# A minibinder for a Sinirhodobacter nucleotidyltransferase

Target, a nucleotidyltransferase from Sinirhodobacter: MGDVPEKPSQALMQGRHVIRQLVAQHRASNPRVFGSVLRREDGEDSDLDILVDPMPQTTLFDLGGLQEALEEALDVRVDVRTPRDLPERVRYRVLSEAVPV

Starting binder: MKKLSKEEKFEALVKISKKIARYLEKNGKKSPEYEEIKKIMDEILKLIWDDNISEKEIDEAMKKLFEIGKKVGFIEKYKEYVKIFKKLNQ

The two are predicted to dock like this:
């Protein structure tokens, strides 16, 4: 399980504490994972899909900063989403399937 | 040639807006239009979070992001997104 994860599922297992810490630092809460990591379909090129709840003052700068901070800390591609920036077609399914970090 | 669906455009809008916002925070504060650009970015997030965003509104937001990206140097640094912008402008 080396120091550098090869895919998002490894990054998640190694970095749960860091994810929670960075989410709180960027005006967000309730980090959850969804997407290919949950279905065990993730590969080296997959994104780590993180769902967070925004605060009323949360901006694109917060979300973009969080995403980059996670990518730097975890050494994988990360896609940070809030419920409202999920496509409407999949929103309810993703919200129901997502698993806490 | 106009193969992007509304959903694909929405996904691009969400992904690119976060990247541009981060780039602005690191590099764009020197721009004389920085505060105006921040306001536009806030408006875009409100549109993204609107349950009823139209394809026209997505297209308009993406055009604004492209112009911002040109002004602040994002387009040159993140050339991988140029293809997405070209598809949206067809």
């Amino acid at each position: 399980m080396g120091d550098v994860p090869e895919k998002p599922s490894q990054a998640l297992m190694q970095g749960r504490h860091v994810i929670r810490q960075l989410v709180a630092q960027h005006r967000a809460s309730n980090p959850r994972v969804f997407g290919s990591v949950l279905r065990r379909e993730d590969g080296e090129d997959s994104d780590l899909d993180i769902l967070v709840d925004p605060m009323p003052q949360t901006t694109l700068f917060d979300l973009g900063g969080l995403q980059e901070a996670l990518e730097e800390a975890l050494d994988v591609r990360v896609d940070v989403r809030t419920p409202r920036d999920l496509p409407e077609r999949v929103r309810y399914r993703v919200l129901s399937e997502a698993v806490p970090v | 040639m106009k193969k992007l669906s509304k959903e694909e455009k929405f996904e691009a809008l969400v992904k690119i807006s976060k990247k541009i916002a981060r780039y602005l925070e690191k590099n764009g504060k020197k721009s004389p239009e920085y505060e105006e650009i921040k306001k536009i970015m806030d408006e875009i997030l409100k549109l993204i979070w609107d349950d009823n965003i139209s394809e026209k509104e997505i297209d308009e937001a993406m055009k604004k992001l492209f112009e911002i990206g040109k002004k602040v140097g994002f387009i040159e640094k993140y050339k991988e997104y140029v293809k997405i912008f070209k598809k949206l402008n067809q």

All structures and effects described here are model-based predictions, untested by experiment.

## The surface around the target's Leu60, Phe61 and Gly64

The first mutant of the binder combines Phe10His and Met41Leu. Phe10 rests on the target's Asp85 and Pro87, and Met41 on its Leu60 and Phe61. Introduced together, the mutations are a predicted improvement for binding. His10 keeps only Asp85, while Leu41 retains both hydrophobic partners. Either change could be responsible. Both are carried into the template, the best design so far, from which each mutant is made and against which it is judged.

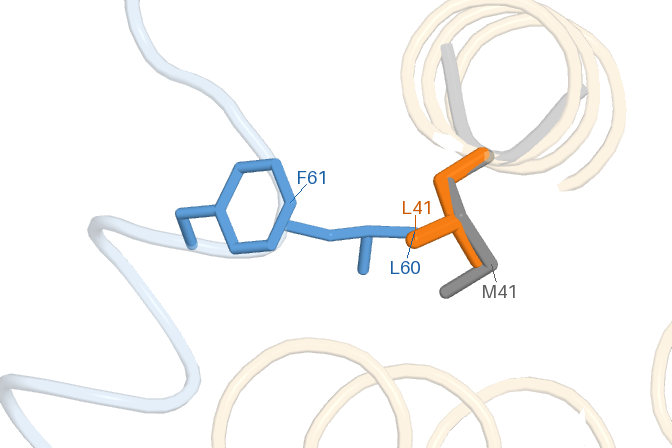
Met41Leu beside the target's Leu60 and Phe61, with the old side chain gray, the new one orange and target residues blue. Only one of the repeated predictions is pictured each time, with dashes for its possible hydrogen bonds; some don't hold up in repeat predictions, and the text doesn't count them.

Arg22Ala removes a side chain that lies against the target's Gly64 and forms a salt bridge with its Glu68. After this mutation, the binder is predicted to bind tighter, and Ala22 joins the template. Alanine still touches both residues without the ion pair. Glycine lets a neighboring helix approach closely, so a small side chain may suit this spot better than a long, flexible one.

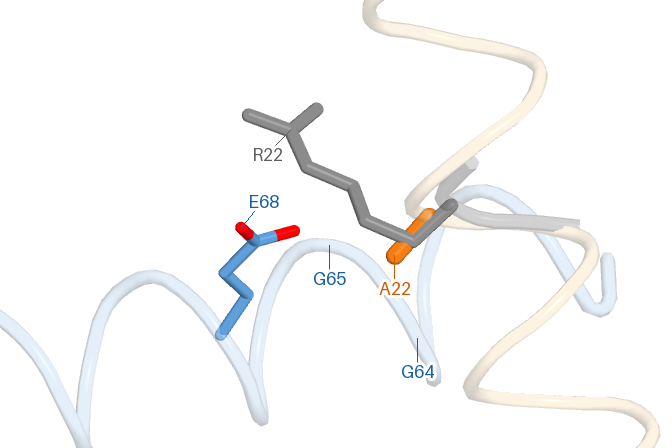
Arg22Ala with the target's Gly64, Gly65 and Glu68.

Ala21Leu and Leu41Tyr enlarge two residues that both contact the target's Leu60 and Phe61. The pair is expected to make the binder far looser than the template. No reliable bound arrangement emerges, so new contacts cannot be described. Crowding is a plausible cause, from either side chain or both.

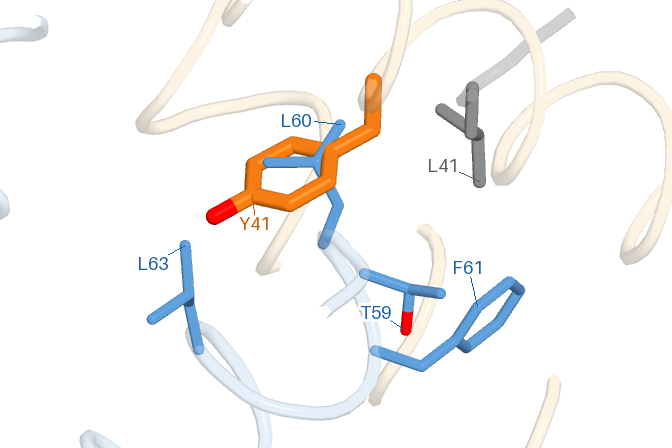
Leu41Tyr, overlaid on the template's pose, with the target's Thr59, Leu60, Phe61 and Leu63.

Leu41Met alone restores the original residue against the target's Leu60 and Phe61. In this binder it is predicted to be neutral, and the template keeps leucine. Methionine reaches both partners, although binder Tyr34 loses touch with Phe61. Either of these similarly sized hydrophobic residues apparently serves.

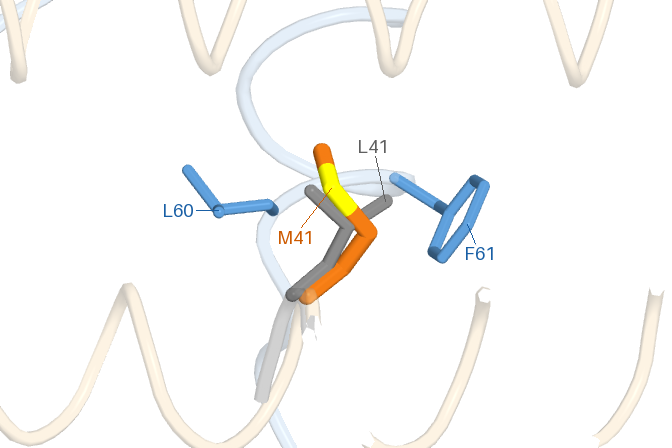
Leu41Met with the target's Leu60 and Phe61.

Glu25Lys changes a residue lying on the target's Phe61, and the accompanying Ile75Phe alters a loop residue with no stable target contact. After these mutations, the binder is expected to bind tighter, and both enter the template. Lys25 stays on Phe61, Phe75 makes no lasting contact, and binder Leu45 now reaches the target's Leu63. Lysine may suit the acidic target surface nearby, or phenylalanine may adjust the binder's own packing; the two effects are not separated.

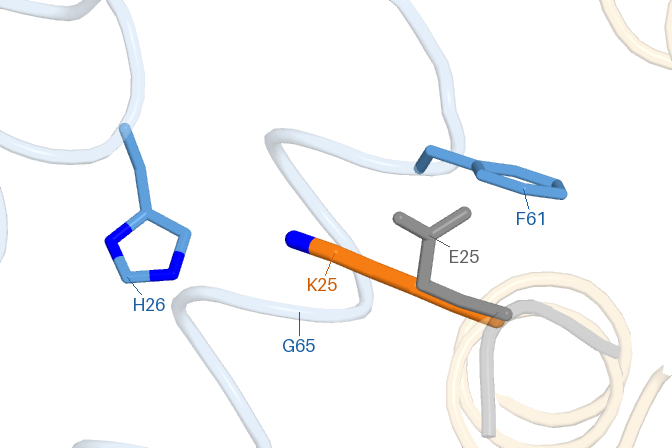
Glu25Lys with the target's His26, Phe61 and Gly65.

## The hydrophobic patch and its charged borders

Glu11Arg is paired with Leu45Ile. Glu11 forms a salt bridge with the target's Arg81 and touches Pro87, while Leu45 covers the target's Thr59, Leu60 and Leu63. The combination is predicted to make the binder looser than the template. Arg11 sets a positive charge beside Arg81, binder Val14 loses contact with that same arginine, and Ile45 misses Leu63. Both repulsion and poorer packing could contribute.

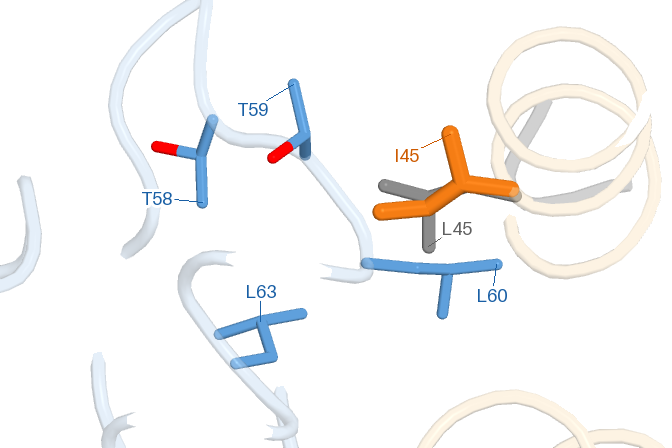
Leu45Ile with the target's Thr58, Thr59, Leu60 and Leu63.

Lys25Ile replaces the lysine on the target's Phe61 with a branched hydrocarbon. Introduced into this binder, it is a neutral change for predicted binding, and Lys25 stays. Isoleucine also leans on the ring, suggesting that the positive charge is dispensable.

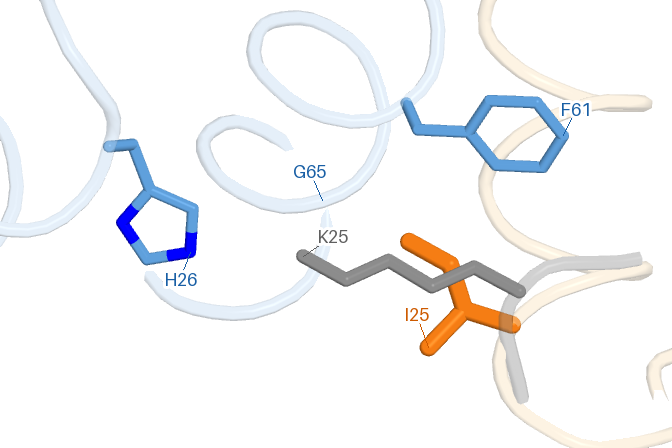
Lys25Ile with the target's His26, Phe61 and Gly65.

Leu41Val shortens a contact to the target's Leu60 and Phe61, while Asp51Asn neutralizes a loop residue that pairs with the target's Arg84 and Arg91 and lies against Glu88. After both, the binder is predicted to bind more loosely. Val41 keeps its partners, but binder Tyr34 leaves Phe61, and Asn51 offers only a hydrogen bond to Arg91. The lost salt bridges are a plausible cost, as is the smaller hydrophobic side chain.

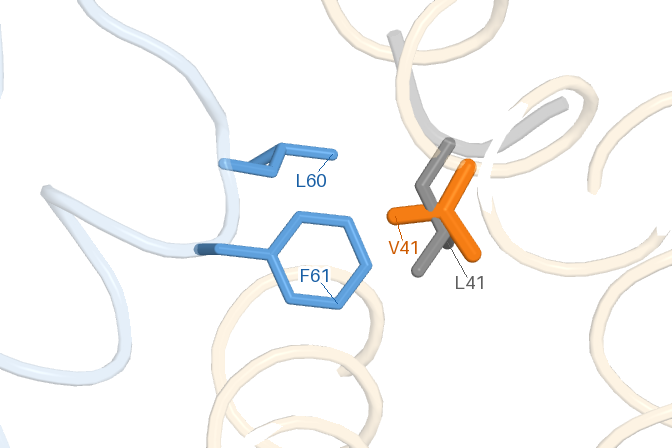
Leu41Val with the target's Leu60 and Phe61.

Tyr34Asn removes an aromatic ring that touches the target's Phe61. It is expected to make the binder neither tighter nor looser, and the template is unchanged. Asn34 has no persistent target contact, so the tyrosine's contribution appears minor, perhaps because several other binder residues surround Phe61.

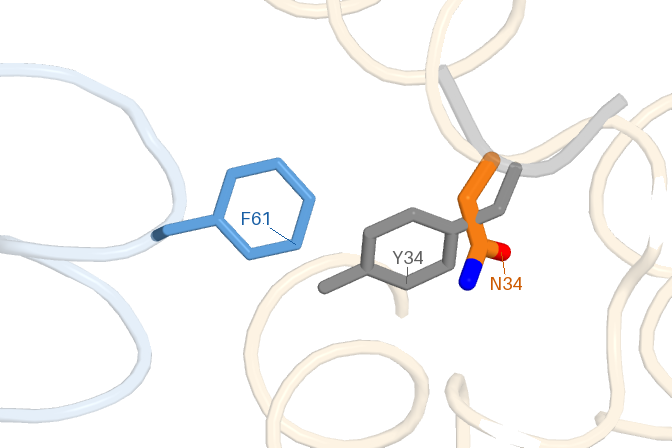
Tyr34Asn with the target's Phe61.

Ala21Asn and Lys25Glu alter two neighbors on the first helix, both touching the target's Phe61, with Ala21 also on Leu60. Together they are a large predicted setback for binding. Asn21 hydrogen-bonds to the Phe61 backbone but leaves Leu60, and Glu25 disengages. Binder residues Ser17, Ala22 and Leu24 also lose contacts as others form. The rearrangement suggests that a larger, polar residue fits poorly at position 21, though the charge reversal may share the blame.

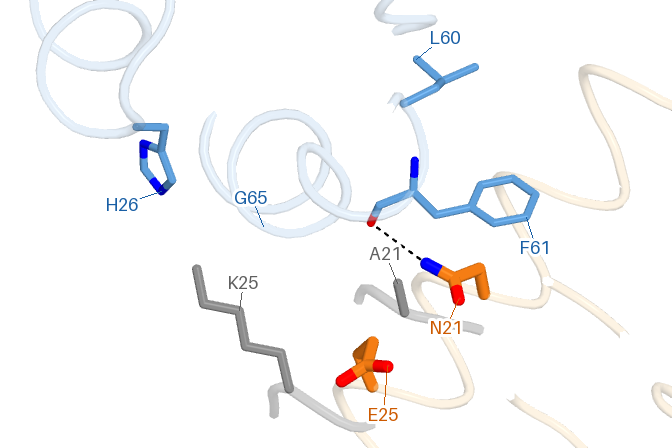
Ala21Asn and Lys25Glu with the target's His26, Leu60, Phe61 and Gly65.

## Between the target's helix and strand

Lys18Glu reverses the charge of a well-connected residue. Near the target's Arg81, Lys18 lies on Gly64, forms a salt bridge with Asp79, and hydrogen-bonds to Gln67 and the Val80 backbone. After this mutation, the binder is predicted to bind far more loosely. Glu18 pairs with Arg81 and touches Leu63, but loses the lysine's network and approaches the target's acidic Asp85. A carboxylate cannot donate those hydrogen bonds, which probably explains why the new salt bridge fails to compensate.

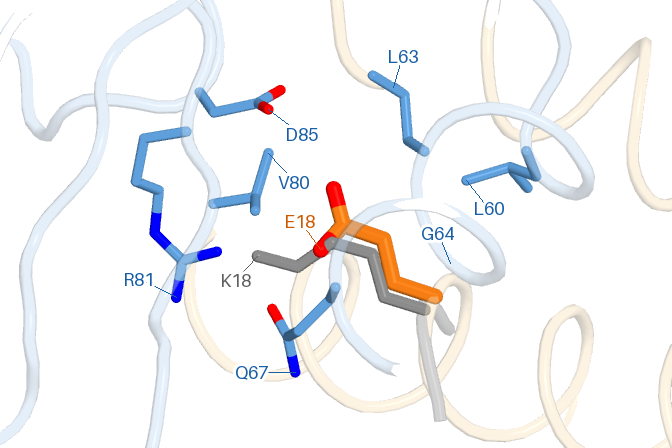
Lys18Glu with the target's Leu60, Leu63, Gly64, Gln67, Val80, Arg81 and Asp85.

## Along the target's Thr59 to Glu71

Asp42Glu lengthens a residue that only grazes the target's Thr59, and Leu45Met changes the one covering Thr59, Leu60 and Leu63. They make the modelled binder looser than the template. Glu42 finds no regular partner, and Met45 loses Leu63. Leucine's shape may matter here, although methionine is not tested alone.

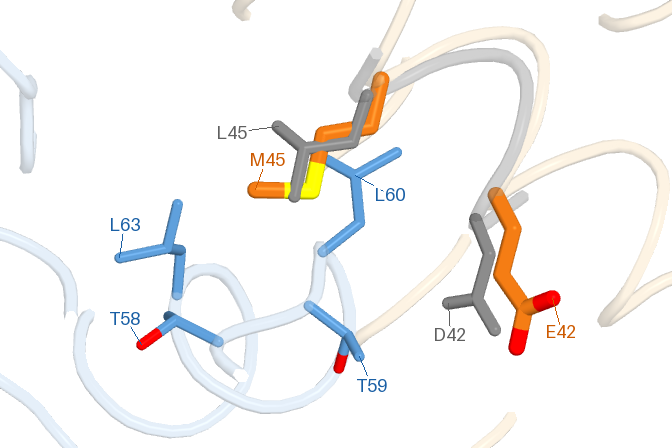
Leu45Met and Asp42Glu with the target's Thr58, Thr59, Leu60 and Leu63.

Ala22Glu, at the contact with the target's Gly64 and Glu68, comes with the same Asp42Glu beside Thr59. Introduced into this binder, the pair is a large setback for predicted binding. Glu42 again has no partner, while Glu22 keeps alanine's contacts but brings negative charge close to the target's Glu68 and Glu71. Binder Lys18 loses Gly64, and Leu45 loses Leu63. Repulsion at position 22 is a reasonable suspect.

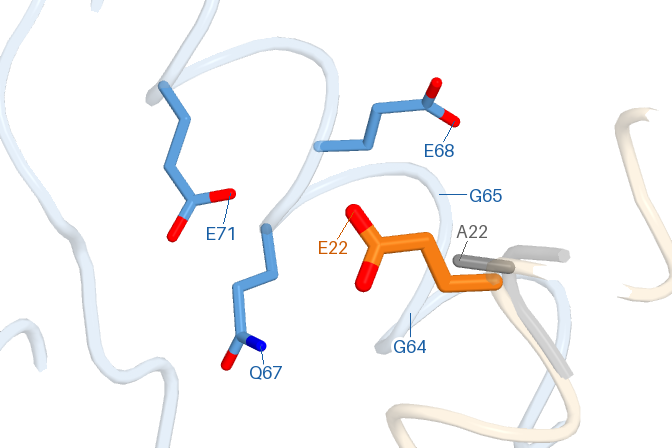
Ala22Glu with the target's Gly64, Gly65, Gln67, Glu68 and Glu71.

Lys15Ser removes a positive charge near the target's Arg81, and Leu45Val shortens the side chain on Thr59, Leu60 and Leu63. After these mutations, the binder is expected to bind more loosely. Ser15 makes no stable contact, Val45 reaches only Leu60, and binder Trp49 no longer packs against the target's Thr82. Any relief of repulsion seems outweighed by lost packing.

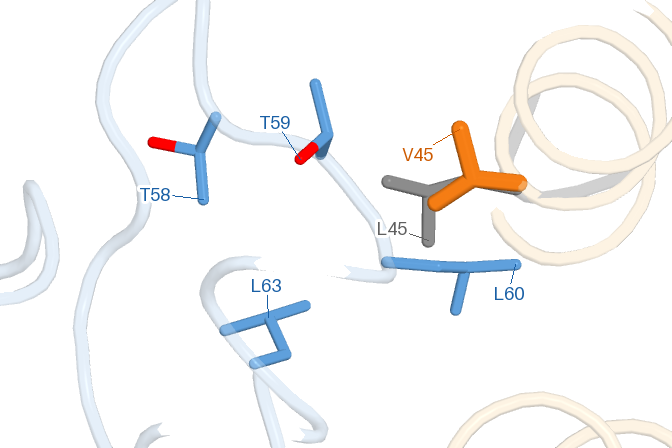
Leu45Val with the target's Thr58, Thr59, Leu60 and Leu63.

Ala22Val adds bulk against the target's Gly64 and Glu68, while Leu24Gln makes a contact with its Phe61 polar. The two are predicted to leave the binder looser than the template. Val22 keeps both partners, but Gln24 only brushes Phe61 and binder Leu41 loses it. Salt bridges from binder Lys26 to Glu72 and from Asp51 to Arg84 also disappear. Either mutation might unsettle the fit.

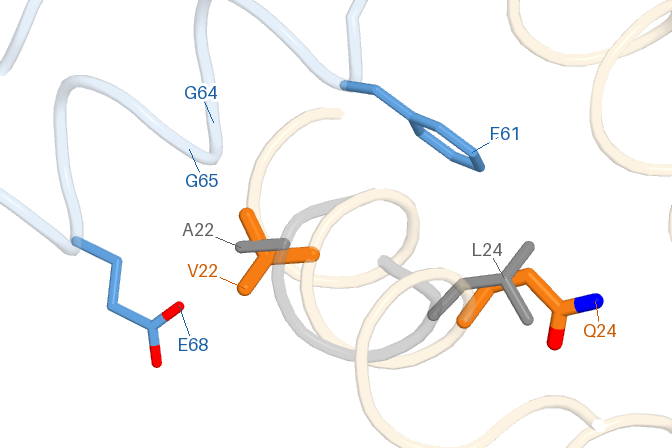
Ala22Val and Leu24Gln with the target's Phe61, Gly64, Gly65 and Glu68.

## From the target's Phe61 to the loop at Pro87

Glu7Gln neutralizes a residue that touches the target's Pro87 and pairs with Arg89. It is combined with Lys18Glu, at the link to the target's Gln67, Asp79 and Val80. Together they are a large predicted setback. Gln7 keeps Pro87 without the salt bridge, and Glu18 sits near the target's acidic Asp79 and Asp85. Since Lys18Glu alone is so costly, the effect of Glu7Gln cannot be judged.

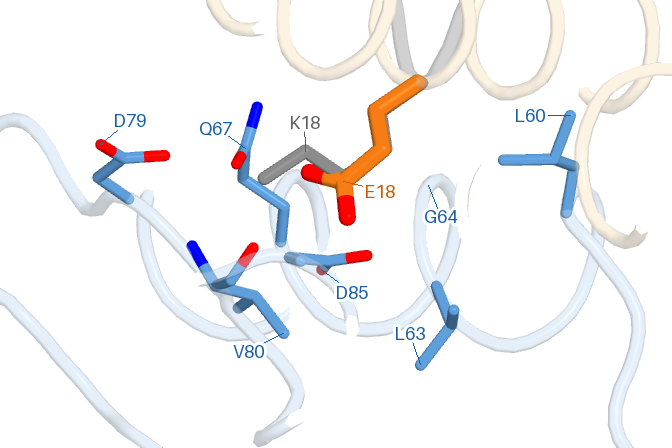
Lys18Glu with the target's Leu60, Leu63, Gly64, Gln67, Asp79, Val80 and Asp85.

Leu24Val trims a side chain resting on the target's Phe61. After this mutation, the binder is predicted to bind as before, and Leu24 is retained. Valine still meets the ring, so a smaller hydrophobic residue seems sufficient.

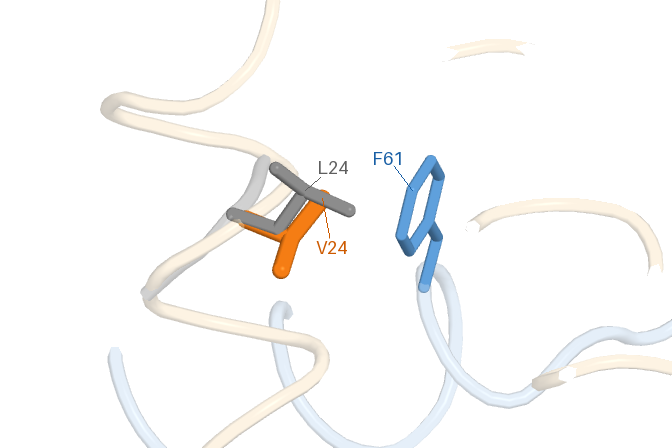
Leu24Val with the target's Phe61.

Ala22Val, facing the target's Gly64 and Glu68, now accompanies Leu45His at the contact with Thr59, Leu60 and Leu63. The pair is expected to make the binder far looser than the template. Val22 keeps only Gly64. His45 hydrogen-bonds to the Leu60 backbone but loses Leu63, and binder Leu41 leaves Leu60. A polar ring may disrupt this hydrophobic cluster, with valine possibly adding to the cost.

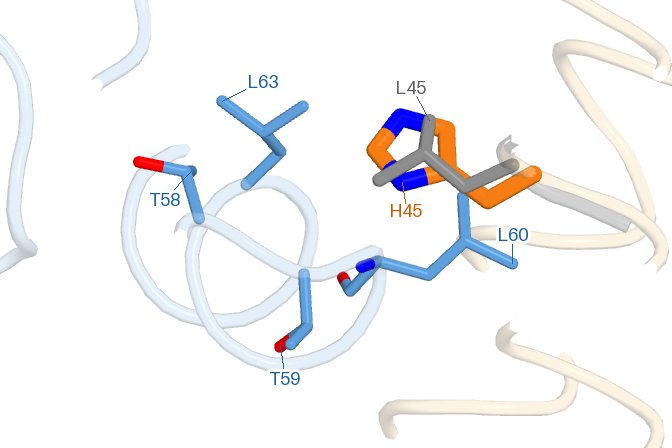
Leu45His with the target's Thr58, Thr59, Leu60 and Leu63.

His10Tyr changes a residue that makes only glancing contact with the target's Asp85. Introduced into this binder, it is predicted to be neutral, and His10 remains. Tyr10 rests on Asp85 and hydrogen-bonds to the target's Arg84 backbone. These added contacts do not explain the unchanged outcome.

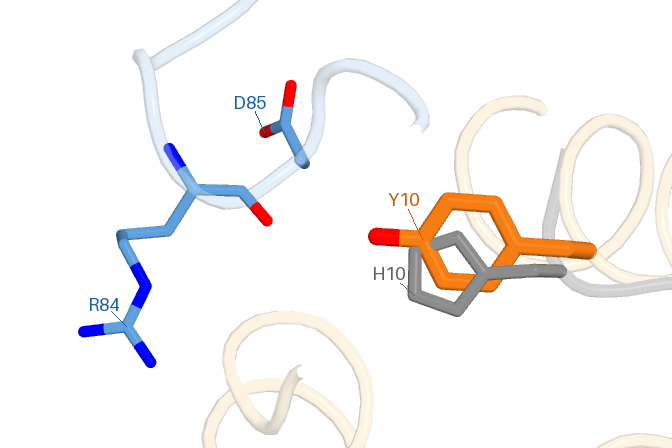
His10Tyr with the target's Arg84 and Asp85.

## The interface as a whole

The best design carries Phe10His, Arg22Ala, Glu25Lys, Met41Leu and Ile75Phe. It is predicted to bind far better than the starting binder, with a confidently modelled interface.

Its sequence is: MKKLSKEEKHEALVKISKKIAAYLKKNGKKSPEYEEIKKILDEILKLIWDDNISEKEIDEAMKKLFEIGKKVGFFEKYKEYVKIFKKLNQ

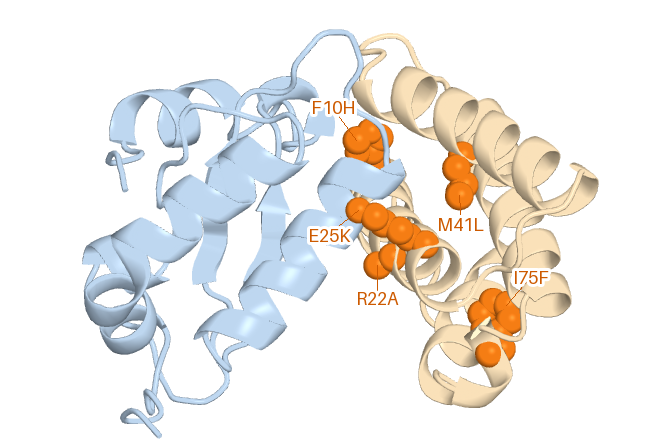
The final complex, with the target pale blue, the binder pale orange and side chains that differ from the start as orange spheres.

The predictions favor close hydrophobic packing around the target's Leu60, Phe61 and Leu63. On the binder, this means alanine at 21, leucine or methionine at 41, leucine or valine at 24, and leucine at 45. Every replacement at 45 loses Leu63 and fares worse, though always alongside another mutation. Positions 10, 25 and 34 tolerate the single substitutions tried.

The clearest polar preference is Lys18, serving the target's Gln67, Asp79 and Val80. Alanine at 22 is favored against Gly64, even at the price of a salt bridge. With less direct evidence, the models support acidic residues at 11 and 51, facing the target's Arg81, Arg84 and Arg91. They argue against negative charge at 18 and probably 22, added bulk at 21, and polar side chains within the hydrophobic patch.